# Fitting a minibinder to an ATP-binding sugar transporter

A protein surface that mixes hydrocarbon side chains with charged ones poses two problems at once. A binder has to shield the greasy groups from water while leaving each charge either solvated or paired. This site on an ATP-binding sugar transporter, whose sequence here may represent a single domain, set that problem for an 83-residue minibinder.

Target sequence: MPLPLKKAVDSLFNRCGTIGNYQGRGVLFLLIEPDEVVGVGFVKAHTDTHFMKIRMSDAPDLAVGDTIETDAVTYRVHKEPVKDIHNLVWSVDVLCN

Starting binder: HRRIVIRVRGAGGEEREIVVDDVDELLDALIRILREFKIKDYRSGAFLYDILQRLAEKEDEDGEVEVRLRDKDTSLVIYFVDD

The two are predicted to dock like this:
Amino acid sequence: MPLPLKKAVDSLFNRCGTIGNYQGRGVLFLLIEPDEVVGVGFVKAHTDTHFMKIRMSDAPDLAVGDTIETDAVTYRVHKEPVKDIHNLVWSVDVLCN
Amino acid sequence: HRRIVIRVRGAGGEEREIVVDDVDELLDALIRILREFKIKDYRSGAFLYDILQRLAEKEDEDGEVEVRLRDKDTSLVIYFVDD
Repeated sequence: MPLPLKKAVDSLFNRCGTIGNYQGRGVLFLLIEPDEVVGVGFVKAHTDTHFMKIRMSDAPDLAVGDTIETDAVTYRVHKEPVKDIHNLVWSVDVLCN
Repeated sequence: HRRIVIRVRGAGGEEREIVVDDVDELLDALIRILREFKIKDYRSGAFLYDILQRLAEKEDEDGEVEVRLRDKDTSLVIYFVDD
């Protein structure tokens, strides 16, 4: 019996996700901090680049230039979103502005 | 009936075993383990996603997912068990 991966992903986003506004809708995302290089303070102390995961069911047409807005920060999709091999989750580079 | 086993291995060779029956119990157990080892919540989401993806890939092979907790000398081994 296959692992019910879609259910597991949905449960994960519900437990660990952050809510943002995408095109007038609330969507959950997982924010991934960049590697330790960001903390060194010479190259990326000013970097706005973050990685996030967003369910494809929440944003099937996610594209470069789209935004996800929170109360504190607006994230803008920087590079072409990449699908996981199960077609459930986008991996996205975002700029924090 | 398929079950999921989480084996927690400490640096000294201690082992602890948790058996769960579904993905919700799996996530609850993993979140509890991450909290026990004080891994910050913002890393938990991405970390757990990676585990789920790897489990889905290993299911057909009866394989194991081994995960080392980066900030600790502890590892997890996760696999399926058939009755």

All structures and binding effects described here, however plausible, were computed rather than measured.

The binder met the site mainly through its two helices. A script chose the changes, and each variant was built on the running best and compared with it. Residues belong to the binder unless marked as the target's.

## D28->G, L52->Y and F80->S

In this binder, D28->G, L52->Y and F80->S were predicted to reduce binding greatly. D28 in helix 1 had formed a salt bridge with target R15, L52 in helix 2 had rested against target A8 and L12, and F80 in strand 4 had covered target L3. The variant could not be placed reliably on the target, so its contacts were unknown and no single change could be blamed.

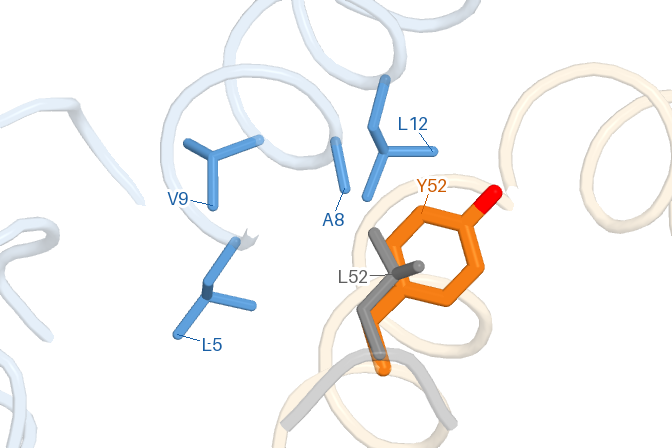
L52->Y near target L5, A8, V9 and L12, with the old side chain gray, the new one orange and target residues blue. In every panel, a dashed line is a polar contact in that particular model; some don't hold up in repeat predictions, and the text doesn't count them.

## R2->I, V23->Y and L52->V

The modelled grip of the variant with R2->I, V23->Y and L52->V loosened. Position 2, in strand 1, remained marginal. In helix 1, Y23 kept target L3 and A8 but exchanged target P4 and K7 for L5. The shorter V52 lost target A8 and L12 and only grazed L5, a plausible cost, though not isolated here.

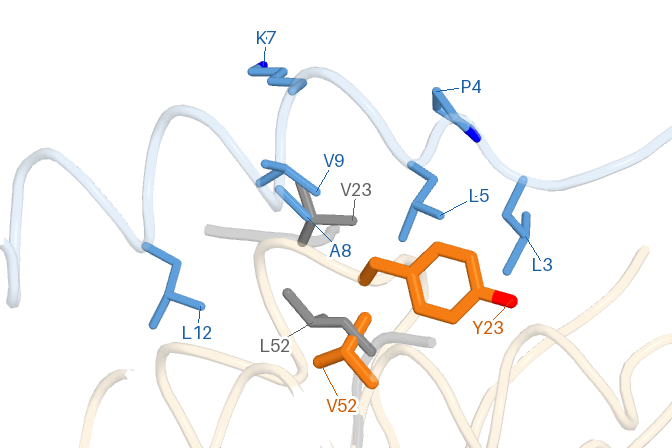
V23->Y and L52->V beside target L3, P4, L5, K7, A8 and L12.

## Y49->L

The Y49->L variant showed improved predicted binding. In helix 2, Y49 had lain against target L12, K53 and V89 and hydrogen-bonded to target D84. Leucine kept the three packing partners and added target L30, while binder Q53 took over the bond to target D84. A compact aliphatic group apparently suited this largely nonpolar patch, even though D24 lost its salt bridge to target K7. This variant became the running best.

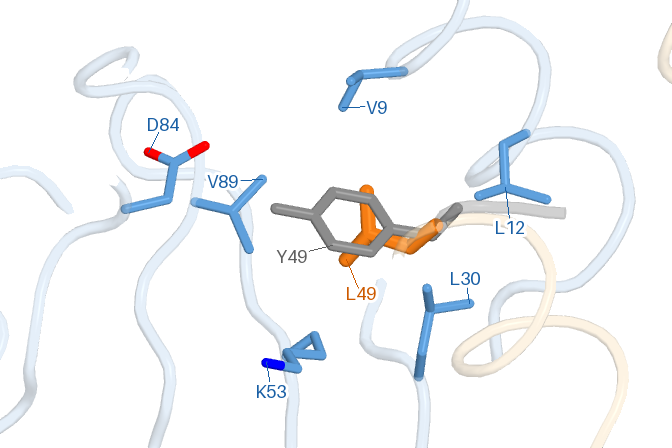
Y49->L among target L12, L30, K53, D84 and V89.

## D24->E, L27->I and A56->E

According to the structural model, D24->E, L27->I and A56->E decreased binding. In helix 1, E24 preserved the bonds to target S11 and R15, I27 added target A8, and V23 lost target K7. In helix 2, E56 reached beyond target L5 to L3 and H86, hydrogen-bonding to the histidine. Stripping water from a carboxylate beside two leucines may have cost more than those contacts repaid.

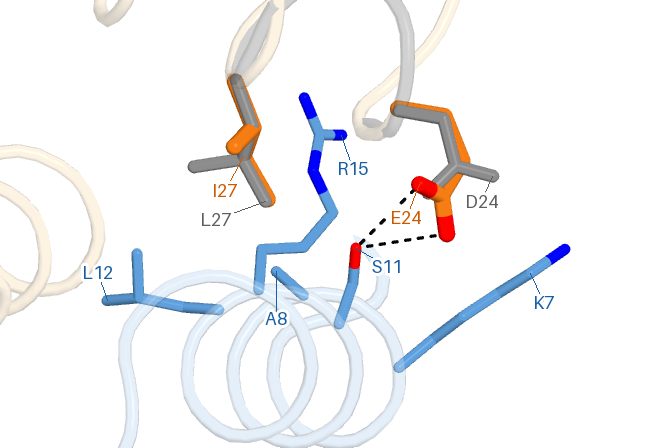
L27->I and D24->E facing target K7, A8, S11, L12 and R15.

## R2->K, L48->Y and L49->M

In this binder, R2->K, L48->Y and L49->M sharply reduced computed binding. K2 lacked the arginine's hydrogen bond to the backbone of target M1. Y48 in helix 2 added target C16 to its contact with L12, while M49 traded target L30 and V89 for V9 and F13. I31 also left target R15, and E57 left target I85, suggesting that the new shapes disturbed the wider fit.

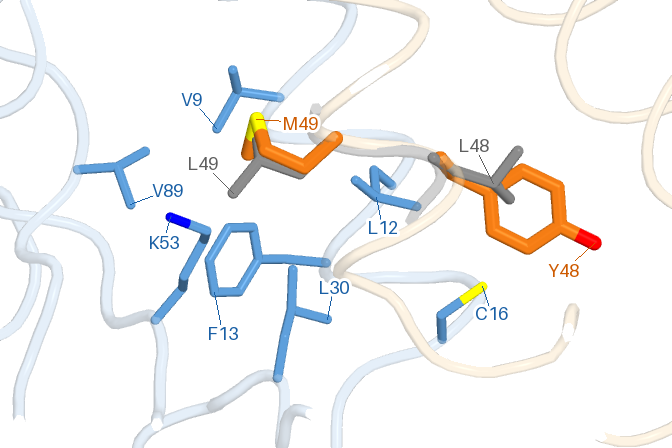
L49->M and L48->Y with target V9, L12, F13, C16, L30 and V89.

## L52->A

The predicted grip of the L52->A variant loosened. Leucine had fitted against target A8 and L12, whereas alanine only brushed target L3, L5 and A8, and I31 lost target R15. Made alone, this change suggested that position 52 needed enough hydrocarbon to reach the target helix.

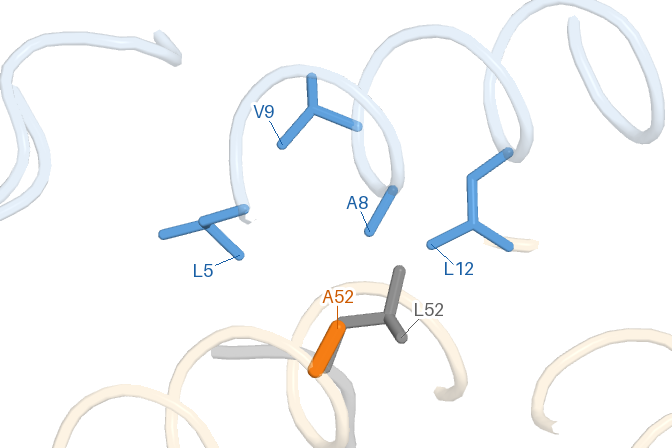
L52->A opposite target L5, A8, V9 and L12.

## D24->E, Y42->W and L52->A

The variant with D24->E, Y42->W and L52->A showed reduced binding in the model. E24 gained a backbone hydrogen bond with target R15, but W42 in helix 2 lost the tyrosine's contact with target E33. A52 again fell short, and L49 slipped off target L30. Since L52->A had been unfavorable alone, it probably contributed here.

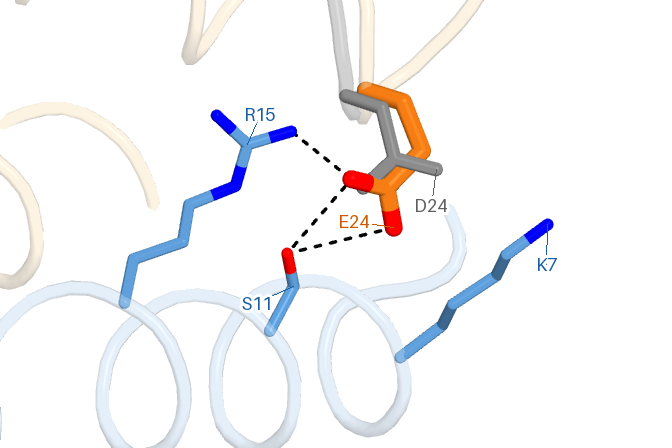
D24->E beside target K7, S11 and R15.

## Y42->H, A46->P and L48->I

According to the model, Y42->H, A46->P and L48->I increased binding. All three lay in helix 2. H42 only skimmed target L31 and E33, and I48 retained target L12. Where alanine had touched only target I32, P46 also met target L30. Proline's compact, nonpolar ring may have filled that patch while stiffening the backbone, although its contribution was not isolated. All three changes joined Y49->L in the running best.

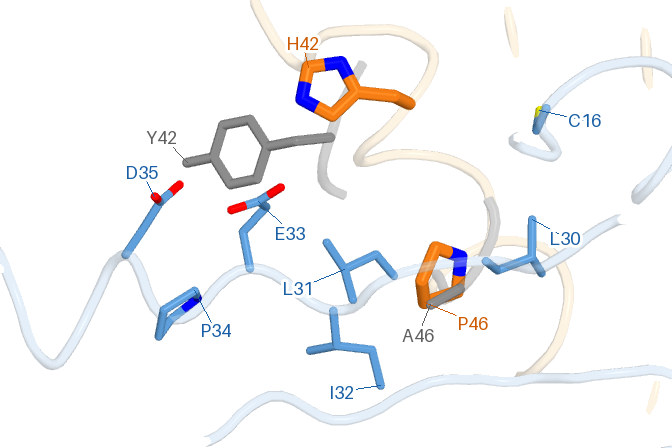
A46->P and Y42->H near target L30, L31, I32 and E33.

## L27->Y, R43->L and E57->D

In this binder, L27->Y, R43->L and E57->D greatly reduced predicted binding. Y27 shifted from target S11 and L12 toward C16, and D24 lost its bonds to target S11 and R15, as though the ring had displaced helix 1. In helix 2, L43 gave up a salt bridge to target D35, and D57 exchanged packing against target I85 for a hydrogen bond to target H86.

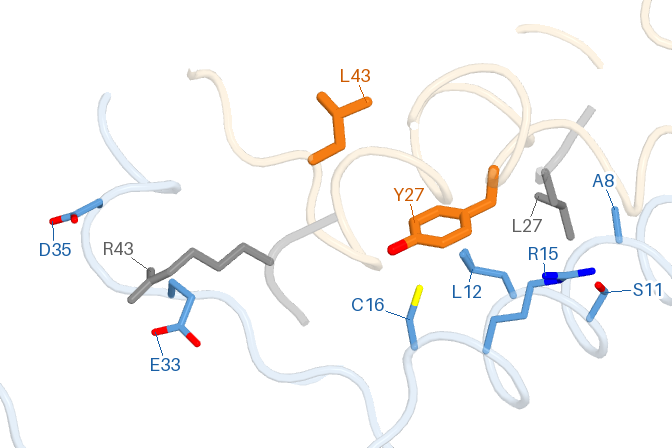
L27->Y and R43->L with target S11, L12, R15, C16 and D35.

## D24->Q, I31->H and G45->N

With D24->Q, I31->H and G45->N, the computed grip loosened greatly. Neutral Q24 kept the hydrogen bond to target S11 but lost the salt bridge to target R15. In helix 1, H31 only grazed target R15 and C16, where isoleucine had sat snugly. In helix 2, N45 pressed an amide against target L12, C16 and L30, which glycine had scarcely touched. Both the lost charge pair and the added polarity could have hurt.

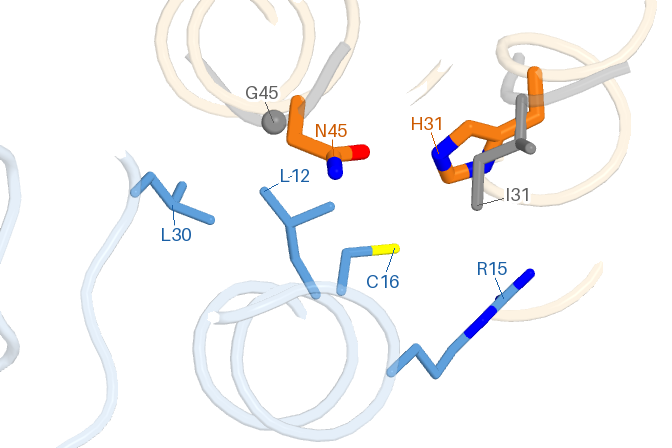
G45->N and I31->H beside target L12, R15, C16 and L30.

## L27->E, L49->I and R70->V

The variant with L27->E, L49->I and R70->V showed much weaker predicted binding. E27 hydrogen-bonded to target S11 but left R15 and set a charge against the target's nonpolar A8 and L12. I49, branched nearer the backbone than leucine, lost target V89 while gaining V9 and F13. L52 also lost target L12. Together these shifts seemingly outweighed a new contact between loop residue V70 and target V37.

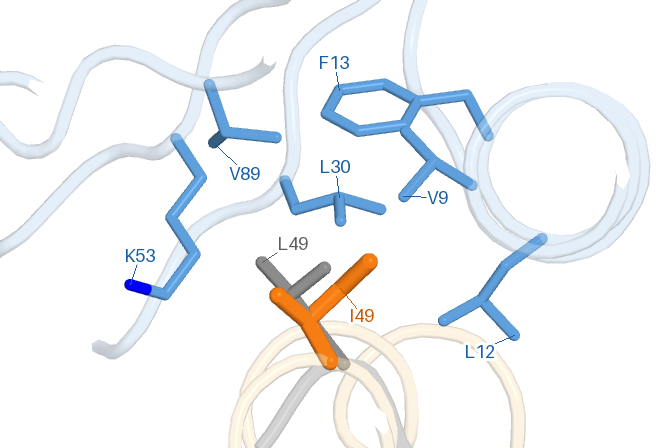
L49->I among target V9, L12, F13, L30, K53 and V89.

## G45->F, Q53->V and A56->V

The structural model indicated that G45->F, Q53->V and A56->V decreased binding steeply. F45 lay against target C16, L30 and I32. V53 touched target I85 but could not keep the hydrogen bond to target D84, and V56 added target L3 and H86. Meanwhile L49 lost target L30 and L52 lost target L12, so the added bulk may have propped helix 2 away from its partners.

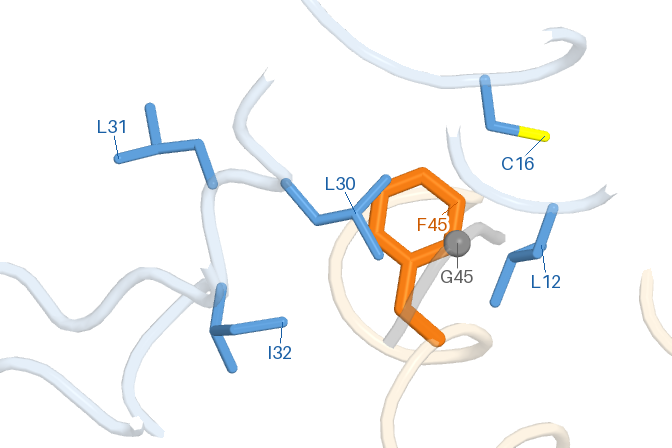
G45->F near target L12, C16, L30 and I32.

## G45->I

In this binder, G45->I alone was predicted to reduce binding greatly. Isoleucine settled against target C16, L30 and I32, but both P46 and L49 lost target L30, and I31 lost target R15. A few gains elsewhere did not compensate. Because asparagine and phenylalanine had also accompanied large losses, the likely problem was size: glycine left room for its neighbors to pack.

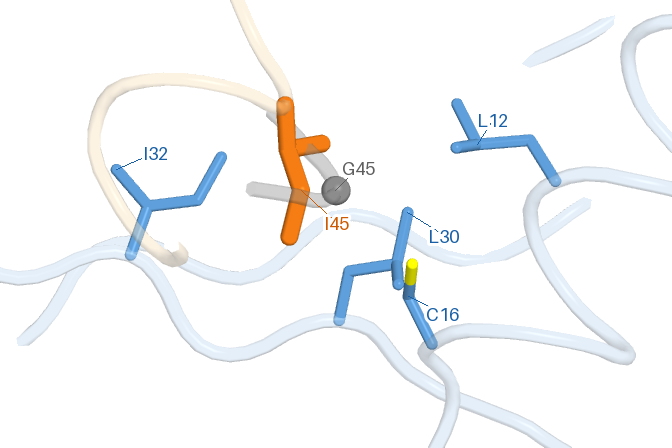
G45->I beside target L12, C16, L30 and I32.

## D24->E, R43->L and F47->Y

The modelled grip of the variant with D24->E, R43->L and F47->Y tightened. E24 kept the hydrogen bond to target S11 and the salt bridge to target R15, adding a backbone hydrogen bond with that arginine. L43 lost the bridge to target D35, and position 47 in helix 2 had no lasting contact before or after. The extra bond may have helped, but E24 had also appeared in two unfavorable variants, and the contacts did not fully explain the gain. All three changes were carried into the running best.

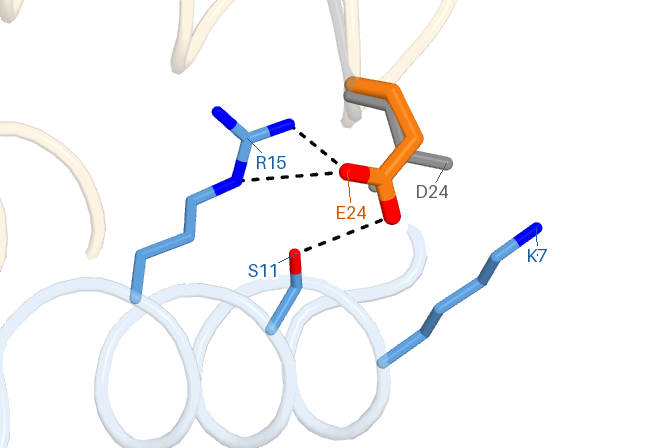
D24->E facing target K7, S11 and R15.

## E57->K

The E57->K variant showed essentially unchanged predicted binding. Both side chains leaned on target I85, suggesting that their hydrocarbon stems mattered more than their charge. The running best kept E57.

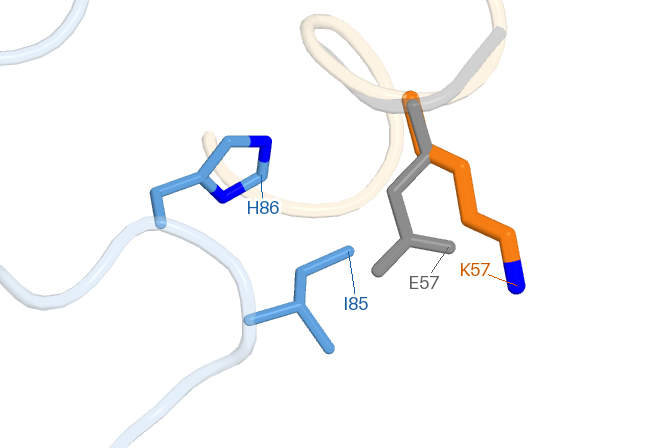
E57->K next to target I85 and H86.

## D50->E, R68->K and L69->I

According to the model, D50->E, R68->K and L69->I left binding about the same. The longer E50 in helix 2 reached target V40 without evident benefit. Position 68 in strand 3 and position 69 in a loop formed no persistent target contacts in either version. These conservative changes were not retained.

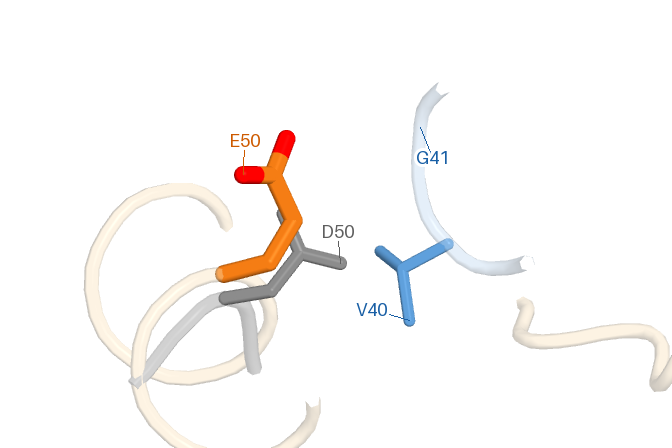
D50->E near target V40 and G41.

## L27->Y, I48->A and E59->R

In this binder, L27->Y, I48->A and E59->R reduced computed binding. This time Y27 kept the leucine's partners and hydrogen-bonded to the backbone of target A8. A48 still touched target L12, although L52 no longer did. In helix 2, E59 had rested on target P2 and L3 and hydrogen-bonded to the latter's backbone. Arginine kept none of this, which may explain part of the decline.

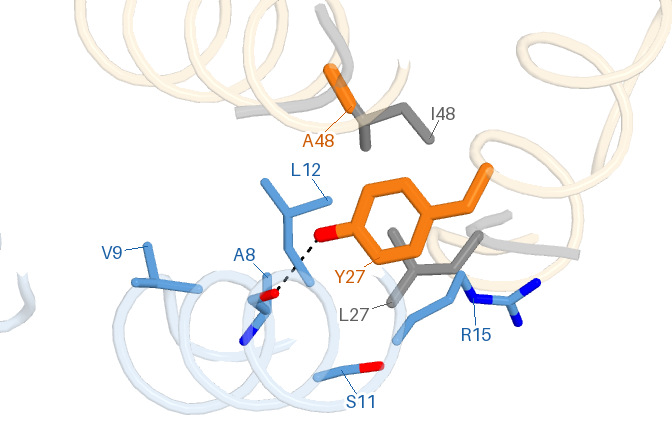
L27->Y and I48->A with target A8, S11, L12 and R15.

## The resulting design

The overall best carried D24->E, Y42->H, R43->L, A46->P, F47->Y, L48->I and Y49->L. It was predicted to bind far better than the start, and its interface was modelled with confidence.

Final binder: HRRIVIRVRGAGGEEREIVVDDVEELLDALIRILREFKIKDHLSGPYILDILQRLAEKEDEDGEVEVRLRDKDTSLVIYFVDD

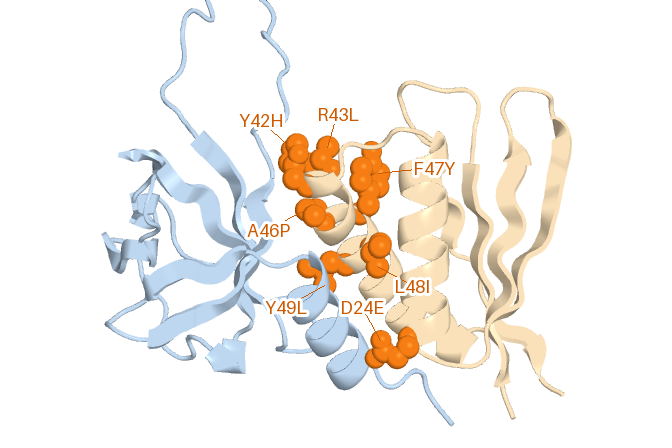
The final complex, with the target pale blue, the binder pale orange and side chains that differ from the start as orange spheres.

## What this target wanted from a binder

The predictions favored a center of moderately sized aliphatic side chains. L27, I48, L49 and L52 surrounded target L12, while P46 and L49 shared target L30. Single changes gave the clearest lessons: leucine over tyrosine at 49, leucine over alanine at 52, and glycine over isoleucine at 45.

Around that center, the favored design paired acids at 24 and 28 with target R15, and offered hydrogen bonds from E24 to target S11, Q53 to target D84, and E59 to the backbone of target L3. Nonpolar V23, A56 and F80 covered the target's N-terminal stretch, and position 57 tolerated either charge.

The predictions argued against adding a side chain at 45 or shortening 52. Less directly, since the changes came in groups, they disfavored tyrosine or glutamate at 27, tyrosine at 48, methionine or isoleucine at 49, and removing the polar groups' bonds at 24, 28, 53 or 59. Above all, they favored side chains that fitted without pushing their neighbors off target L12 and L30.